The target was a bacterial HEPN domain-containing protein.

Target sequence: MLSAALNPLNPIQKLKMKHEFLTKAKENITAASLLFDNDLYNACANRVYYAAFHAAIAALANIGIDTVHSHEATQAQFVTELIRRRKVYPNHLKSYLRDLQDVRNDADYEQKSVSKKVALRQLKKATEFVELVTQEVEKNDQF

Starting minibinder sequence: QSRREIFAELGIEETEDAIRIYDAIMAYKNGEDVPDYVFTELGLSAKDKLLMKLAPYLNESDRKKLLKIAVERSQQ

All structures and binding outcomes described here were predicted by computation, and none was measured in an assay.

The first trial examined Arg73Tyr in the binder's fifth helix, where arginine hydrogen-bonded to target Asn38. Predicted binding was greatly diminished, so the starting design remained the baseline, the best so far. Tyrosine also bonded to Asn38, and binder Lys47 gained contact with target Leu34, so the contacts did not explain the loss.

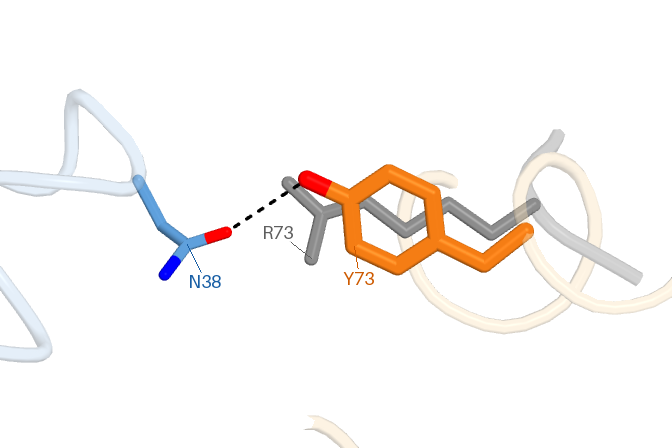
Arg73Tyr is shown beside target Asn38, with the old side chain gray, the new one orange and the target blue. In every panel, a dashed line is a polar contact in that particular model; a bond that most other predictions lack is treated as absent in the text.

The next trial paired Asn59Gly, at a binder loop position with no lasting target contact, with Arg73His, again replacing the partner of target Asn38. In this variant, the modelled interaction was severely weakened. Gly59 made no stable contact, and His73 only grazed Asn38. Histidine may have been too short, or glycine may have loosened the loop.

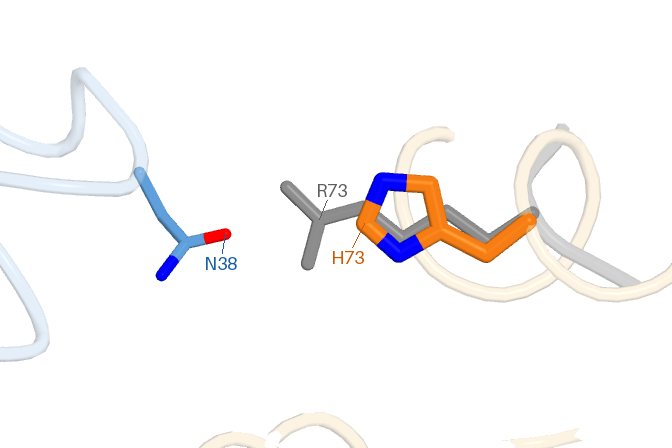
Arg73His is shown with target Asn38.

Leu51Asp replaced a fourth-helix leucine resting on target Leu34 and Asn38, while Leu58Lys replaced a loop leucine that brushed target Leu35 and Ala43. The predicted result was a large loss of binding. The variant could not be placed reliably on the target, plausibly because burying charges against nonpolar side chains is costly.

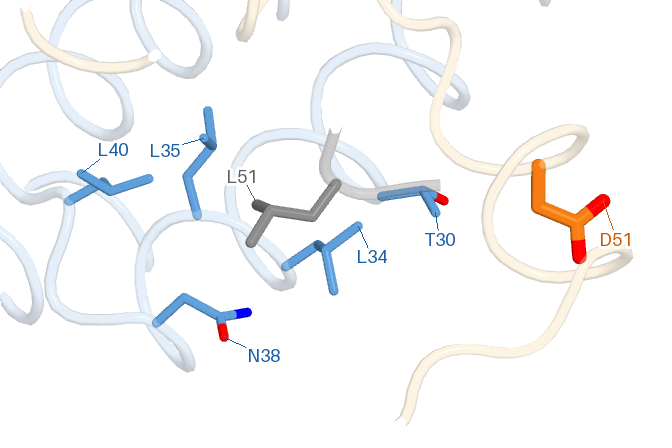
Leu51Asp is overlaid on the baseline pose near target Leu34, Leu35 and Asn38.

Asp62Gln changed a fifth-helix residue that lightly touched target Leu40, Asn42 and Ala43. Computed binding strength seemed lower than for the baseline. Glutamine settled against Ala43, and binder Lys65 gained a hydrogen bond to the backbone of target Asp39. These gains did not explain the decline, but losing the negative charge may have mattered.

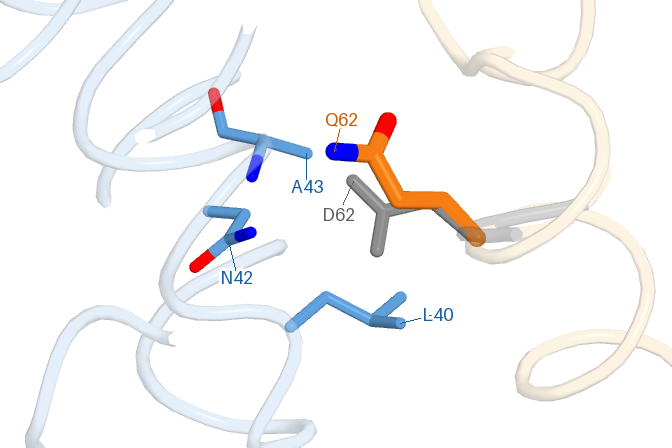
Asp62Gln is shown with target Leu40, Asn42 and Ala43.

The same loosely engaged aspartate was examined through Asp62Glu, alongside Glu72Lys at a fifth-helix position without steady target contact. Predicted binding was enhanced, and both mutations entered the baseline. Glu62 lay against target Leu40, Asn42 and Ala43, hydrogen-bonding to the backbone of the latter two, while Lys72 remained unengaged. Binder Leu58 gained contact with target Leu40, and binder Lys65 bonded to the backbone of target Asp39. Glutamate's extra reach probably brought its carboxylate to the backbone amides, although neither mutation was tested alone.

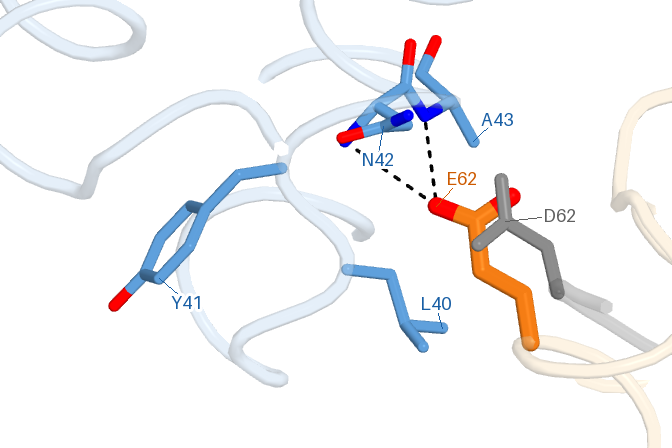
Asp62Glu is shown with target Leu40, Tyr41, Asn42 and Ala43.

Glu62Arg then replaced the glutamate that held the backbone of target Asn42 and Ala43. The modelled interaction was greatly weakened, and no dependable binding pose emerged. Arginine is bulkier and donates hydrogen bonds, so it was probably a poor partner for backbone NH groups, which need an acceptor.

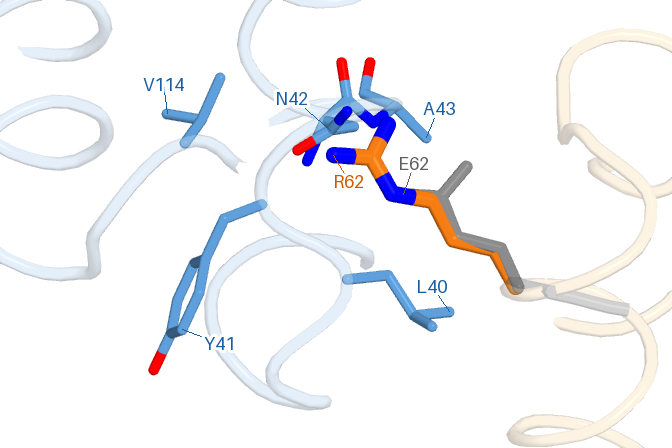
Glu62Arg is overlaid on the baseline pose near target Leu40, Asn42 and Ala43.

Lys65Gly removed a fifth-helix side chain that touched target Leu40 and bonded to the backbone of target Asp39, while Arg73Trp replaced the partner of target Asn38. The expected result was a steep loss of binding. The binder's placement became uncertain. Glycine may have destabilized the helix, and tryptophan may have fitted poorly, but their effects could not be separated.

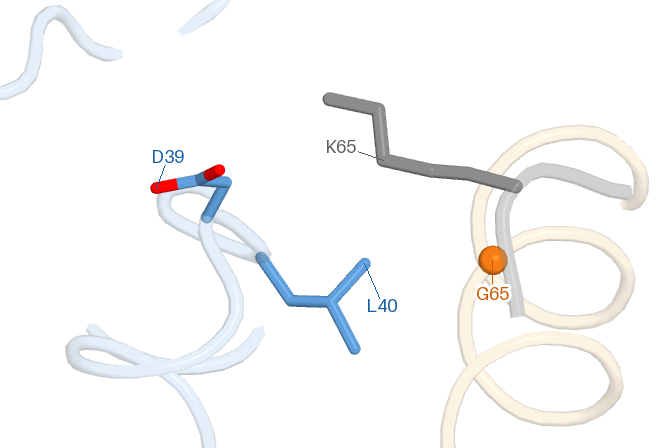
Lys65Gly is shown with target Asp39 and Leu40.

Ile69Lys altered a fifth-helix residue that, in this baseline, only skimmed target Asn38. Predicted binding strength came out higher, and the mutation was carried forward. Lys69 lay along target Asn38 and Asp39 and formed a salt bridge with the aspartate, which binder Lys65 also leaned against. Pairing opposite charges likely turned a marginal contact into a useful one.

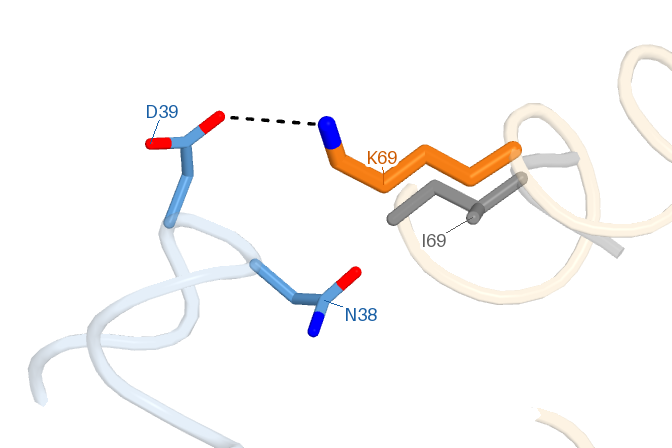
Ile69Lys is shown with target Asn38 and Asp39.

The next trial examined Tyr57Trp, whose original fourth-helix ring rested on target Arg47, with Lys69Gln, at the salt bridge to target Asp39. Modelled binding was sharply diminished. Trp57 still met Arg47, but Gln69 traded the salt bridge for a hydrogen bond to the backbone of target Asn38. Binder Leu58 and Glu62 also lost their contacts with target Leu40 and Asn42, respectively. The missing charge was one plausible cause, and the larger ring another.

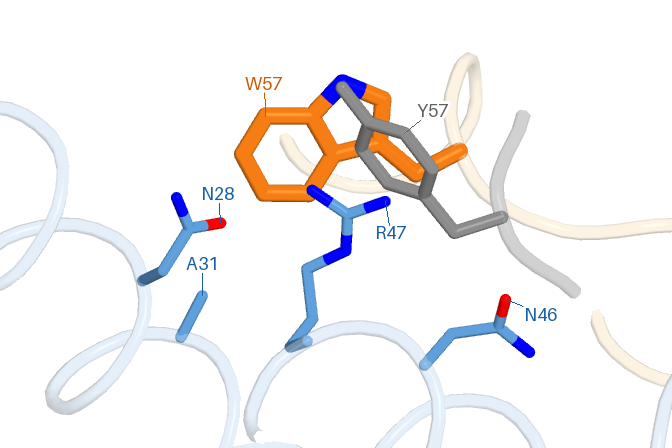
Tyr57Trp is shown with target Asn28, Ala31, Asn46 and Arg47.

Asn59Ser shortened a loop residue that now made glancing contact with target Asn42. In this variant, the predicted interaction was much weakened. Serine found no steady partner, and binder Glu62 lost its packing and backbone hydrogen bond with Asn42. The binder's asparagine may therefore have shaped the loop that positioned the glutamate.

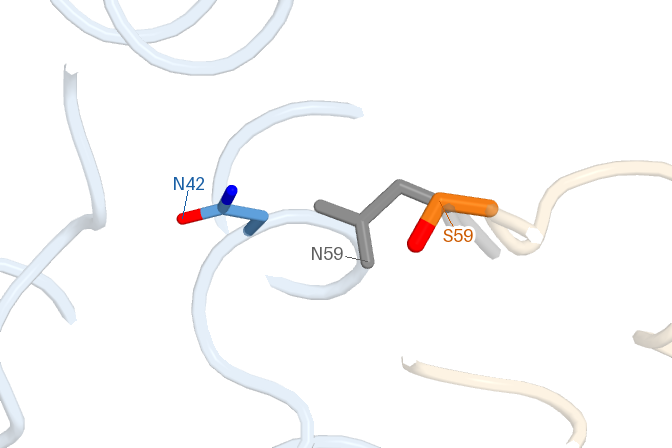
Asn59Ser is shown with target Asn42.

Lys65Leu replaced the lysine that lay against target Asp39 and Leu40 and bonded to the Asp39 backbone. The computed result was a major loss of binding. Leucine kept only the Leu40 contact, and binder Glu62 again let go of target Asn42. Nonpolar packing alone apparently could not substitute for lysine's charged, hydrogen-bonding tip.

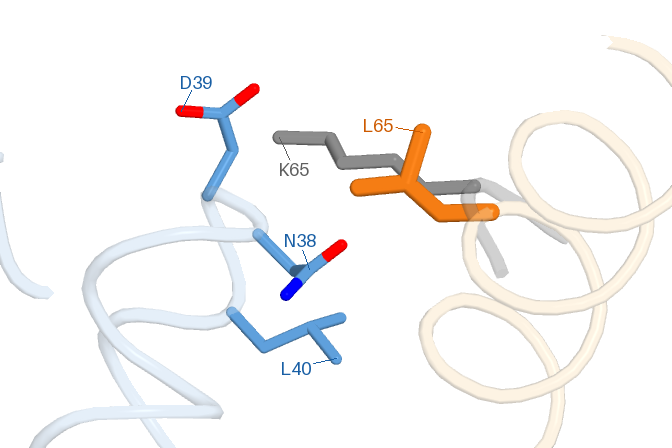
Lys65Leu is shown with target Asn38, Asp39 and Leu40.

Leu54Val changed a fourth-helix residue seated on target Ala31 and Leu35, and Glu62Leu changed the partner of target Leu40, Asn42 and Ala43. Predicted binding strength seemed far lower than for the baseline. No trustworthy arrangement of the complex was found. A leucine side chain cannot make glutamate's hydrogen bonds, and the shorter valine may have left a gap, so either could have contributed.

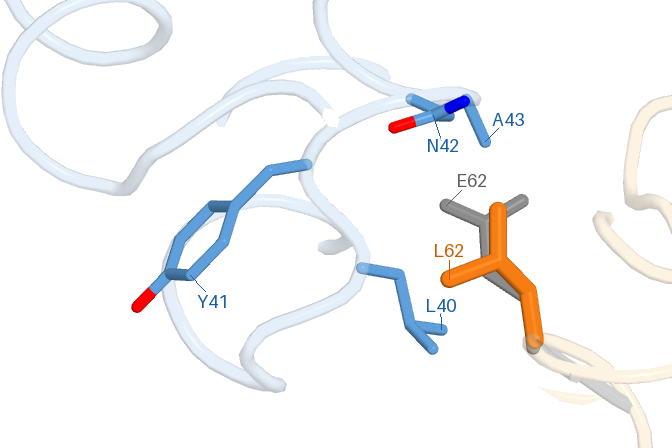
Glu62Leu is overlaid on the baseline pose near target Leu40, Asn42 and Ala43.

Met52Leu, at a fourth-helix position without regular target contact, was examined with Leu58Met, at the loop residue touching target Leu40. Modelled binding was enhanced, and both mutations joined the baseline. Leu52 remained unengaged and Met58 still touched Leu40, while binder Lys69 lost its packing against target Asp39 but kept the salt bridge. The contacts did not explain the gain, and neither mutation could be credited alone.

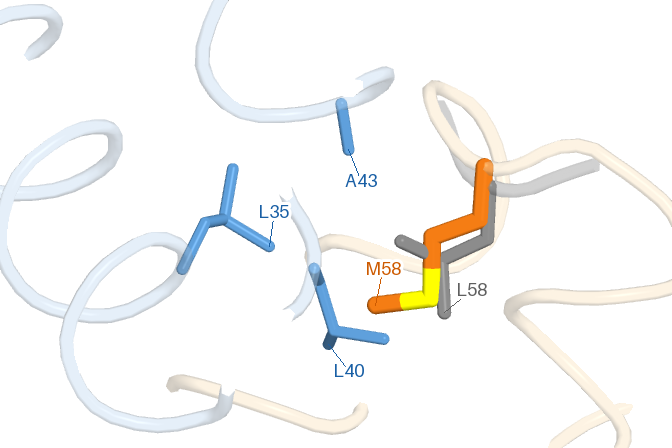
Leu58Met is shown with target Leu35, Leu40 and Ala43.

Asn59Tyr enlarged the loop residue that brushed target Asn42, while Lys65Ile replaced the lysine engaging target Leu40 and the Asp39 backbone. The predicted interaction was severely weakened. Tyr59 rested on Asn42 and hydrogen-bonded to target Asp108 and to the backbone of target Ala107 and Asp108, while Ile65 kept only the Leu40 contact. As with Lys65Leu, losing the lysine's tip was probably costly, and tyrosine may also have disturbed the loop despite its new bonds.

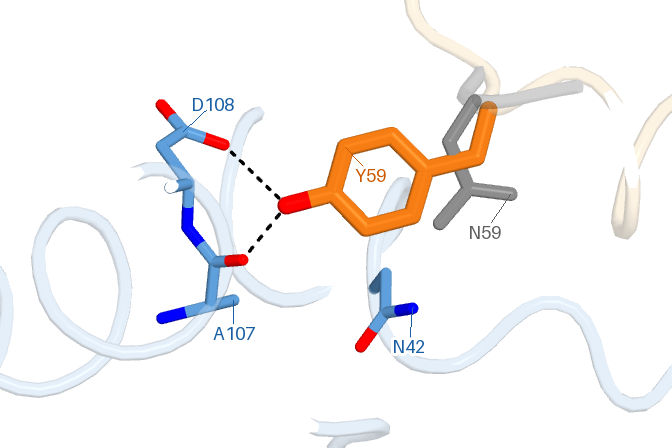
Asn59Tyr is shown with target Asn42, Ala107 and Asp108.

Glu62Asp and Lys69Ile restored two starting residues. The glutamate by now bonded to the backbone of target Tyr41, Asn42 and Ala43, and the lysine paired with target Asp39. The expected result was a loss of binding. Asp62 bonded to Asn42 but held the backbone only at Ala43, and Ile69 merely grazed target Asn38, although binder Leu51 gained contact with target Leu40. Shorter reach and the missing salt bridge could both have mattered.

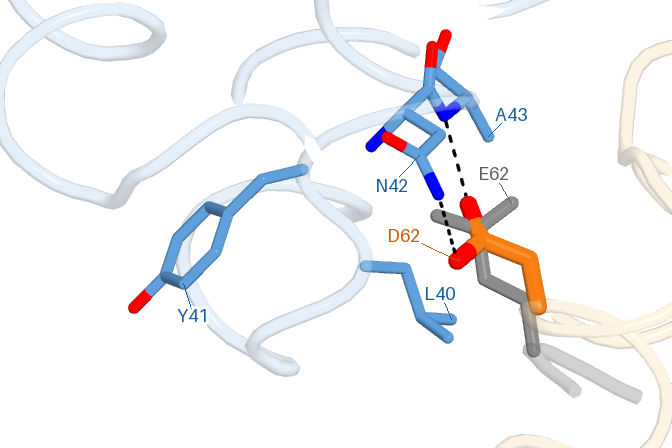
Glu62Asp is shown with target Leu40, Tyr41, Asn42 and Ala43.

Another trial combined Glu62Asp, at the same backbone-binding position, with Ala46Leu, at a fourth-helix site lacking steady target contact. Computed binding strength seemed lower than for the baseline. Leu46 found no partner, and Asp62 again lost the backbone bonds to target Tyr41 and Asn42. Binder Leu51, Asn59 and Lys69 gained packing against target Leu40, Asn42 and Asp39, respectively. The repeated decline pointed toward the shorter aspartate, without isolating it.

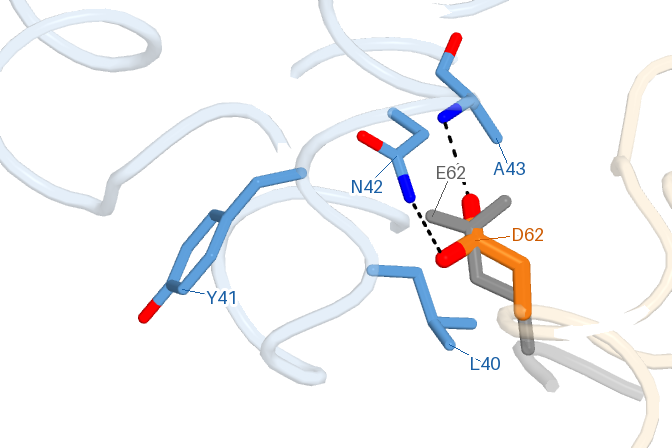
Glu62Asp appears beside target Leu40, Tyr41, Asn42 and Ala43.

Glu62Lys and Lys69Glu were examined together, reversing the charges that faced the target's Tyr41 to Ala43 backbone and its Asp39. Predicted binding was greatly diminished, and the baseline stood. The binder had no well-defined placement, probably because Lys62 could not accept backbone hydrogen bonds and Glu69 repelled the target aspartate.

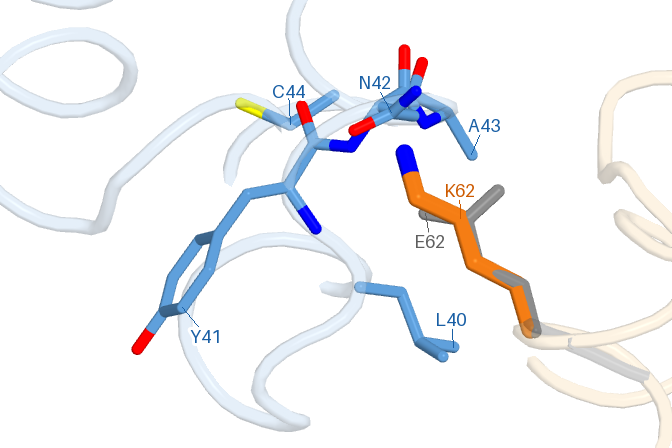
Glu62Lys is overlaid on the baseline pose near target Tyr41, Asn42 and Ala43.

The best design overall carried Met52Leu, Leu58Met, Asp62Glu, Ile69Lys and Glu72Lys. It was predicted to bind far better than the start, with a confidently modelled interface.

Final sequence: QSRREIFAELGIEETEDAIRIYDAIMAYKNGEDVPDYVFTELGLSAKDKLLLKLAPYMNESERKKLLKKAVKRSQQ

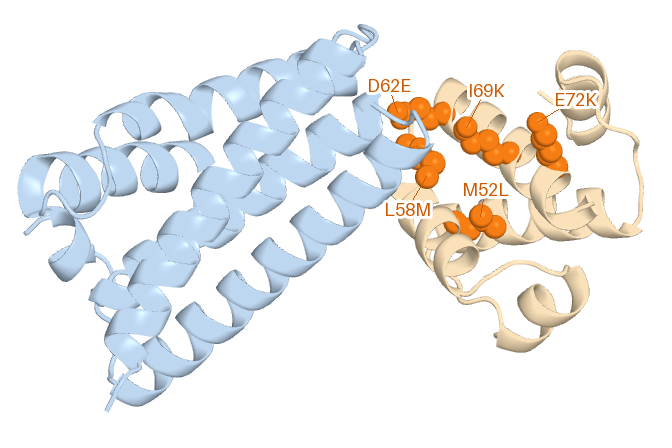
The final complex is shown with the target pale blue, the binder pale orange and the mutated side chains as orange spheres.

Against this target, the predictions favored a nonpolar patch beside a row of charged residues. Binder Leu50, Leu51 and Leu54 covered target Ala31, Leu34 and Leu35, binder Met58 met target Leu40, and the ring of binder Tyr57 rested on target Arg47. On the binder's fifth helix, they favored glutamate at 62 for the target's Tyr41 to Ala43 backbone, lysines at 65 and 69 for the backbone and carboxylate of target Asp39, respectively, and arginine at 73 for target Asn38. They also favored keeping binder Asn59, despite its faint contact. They disfavored shortening, neutralizing or reversing the charge of Glu62, replacing Lys65, Lys69 or Arg73, and charging binder positions 51 and 58, though several of these lessons rested on paired mutations.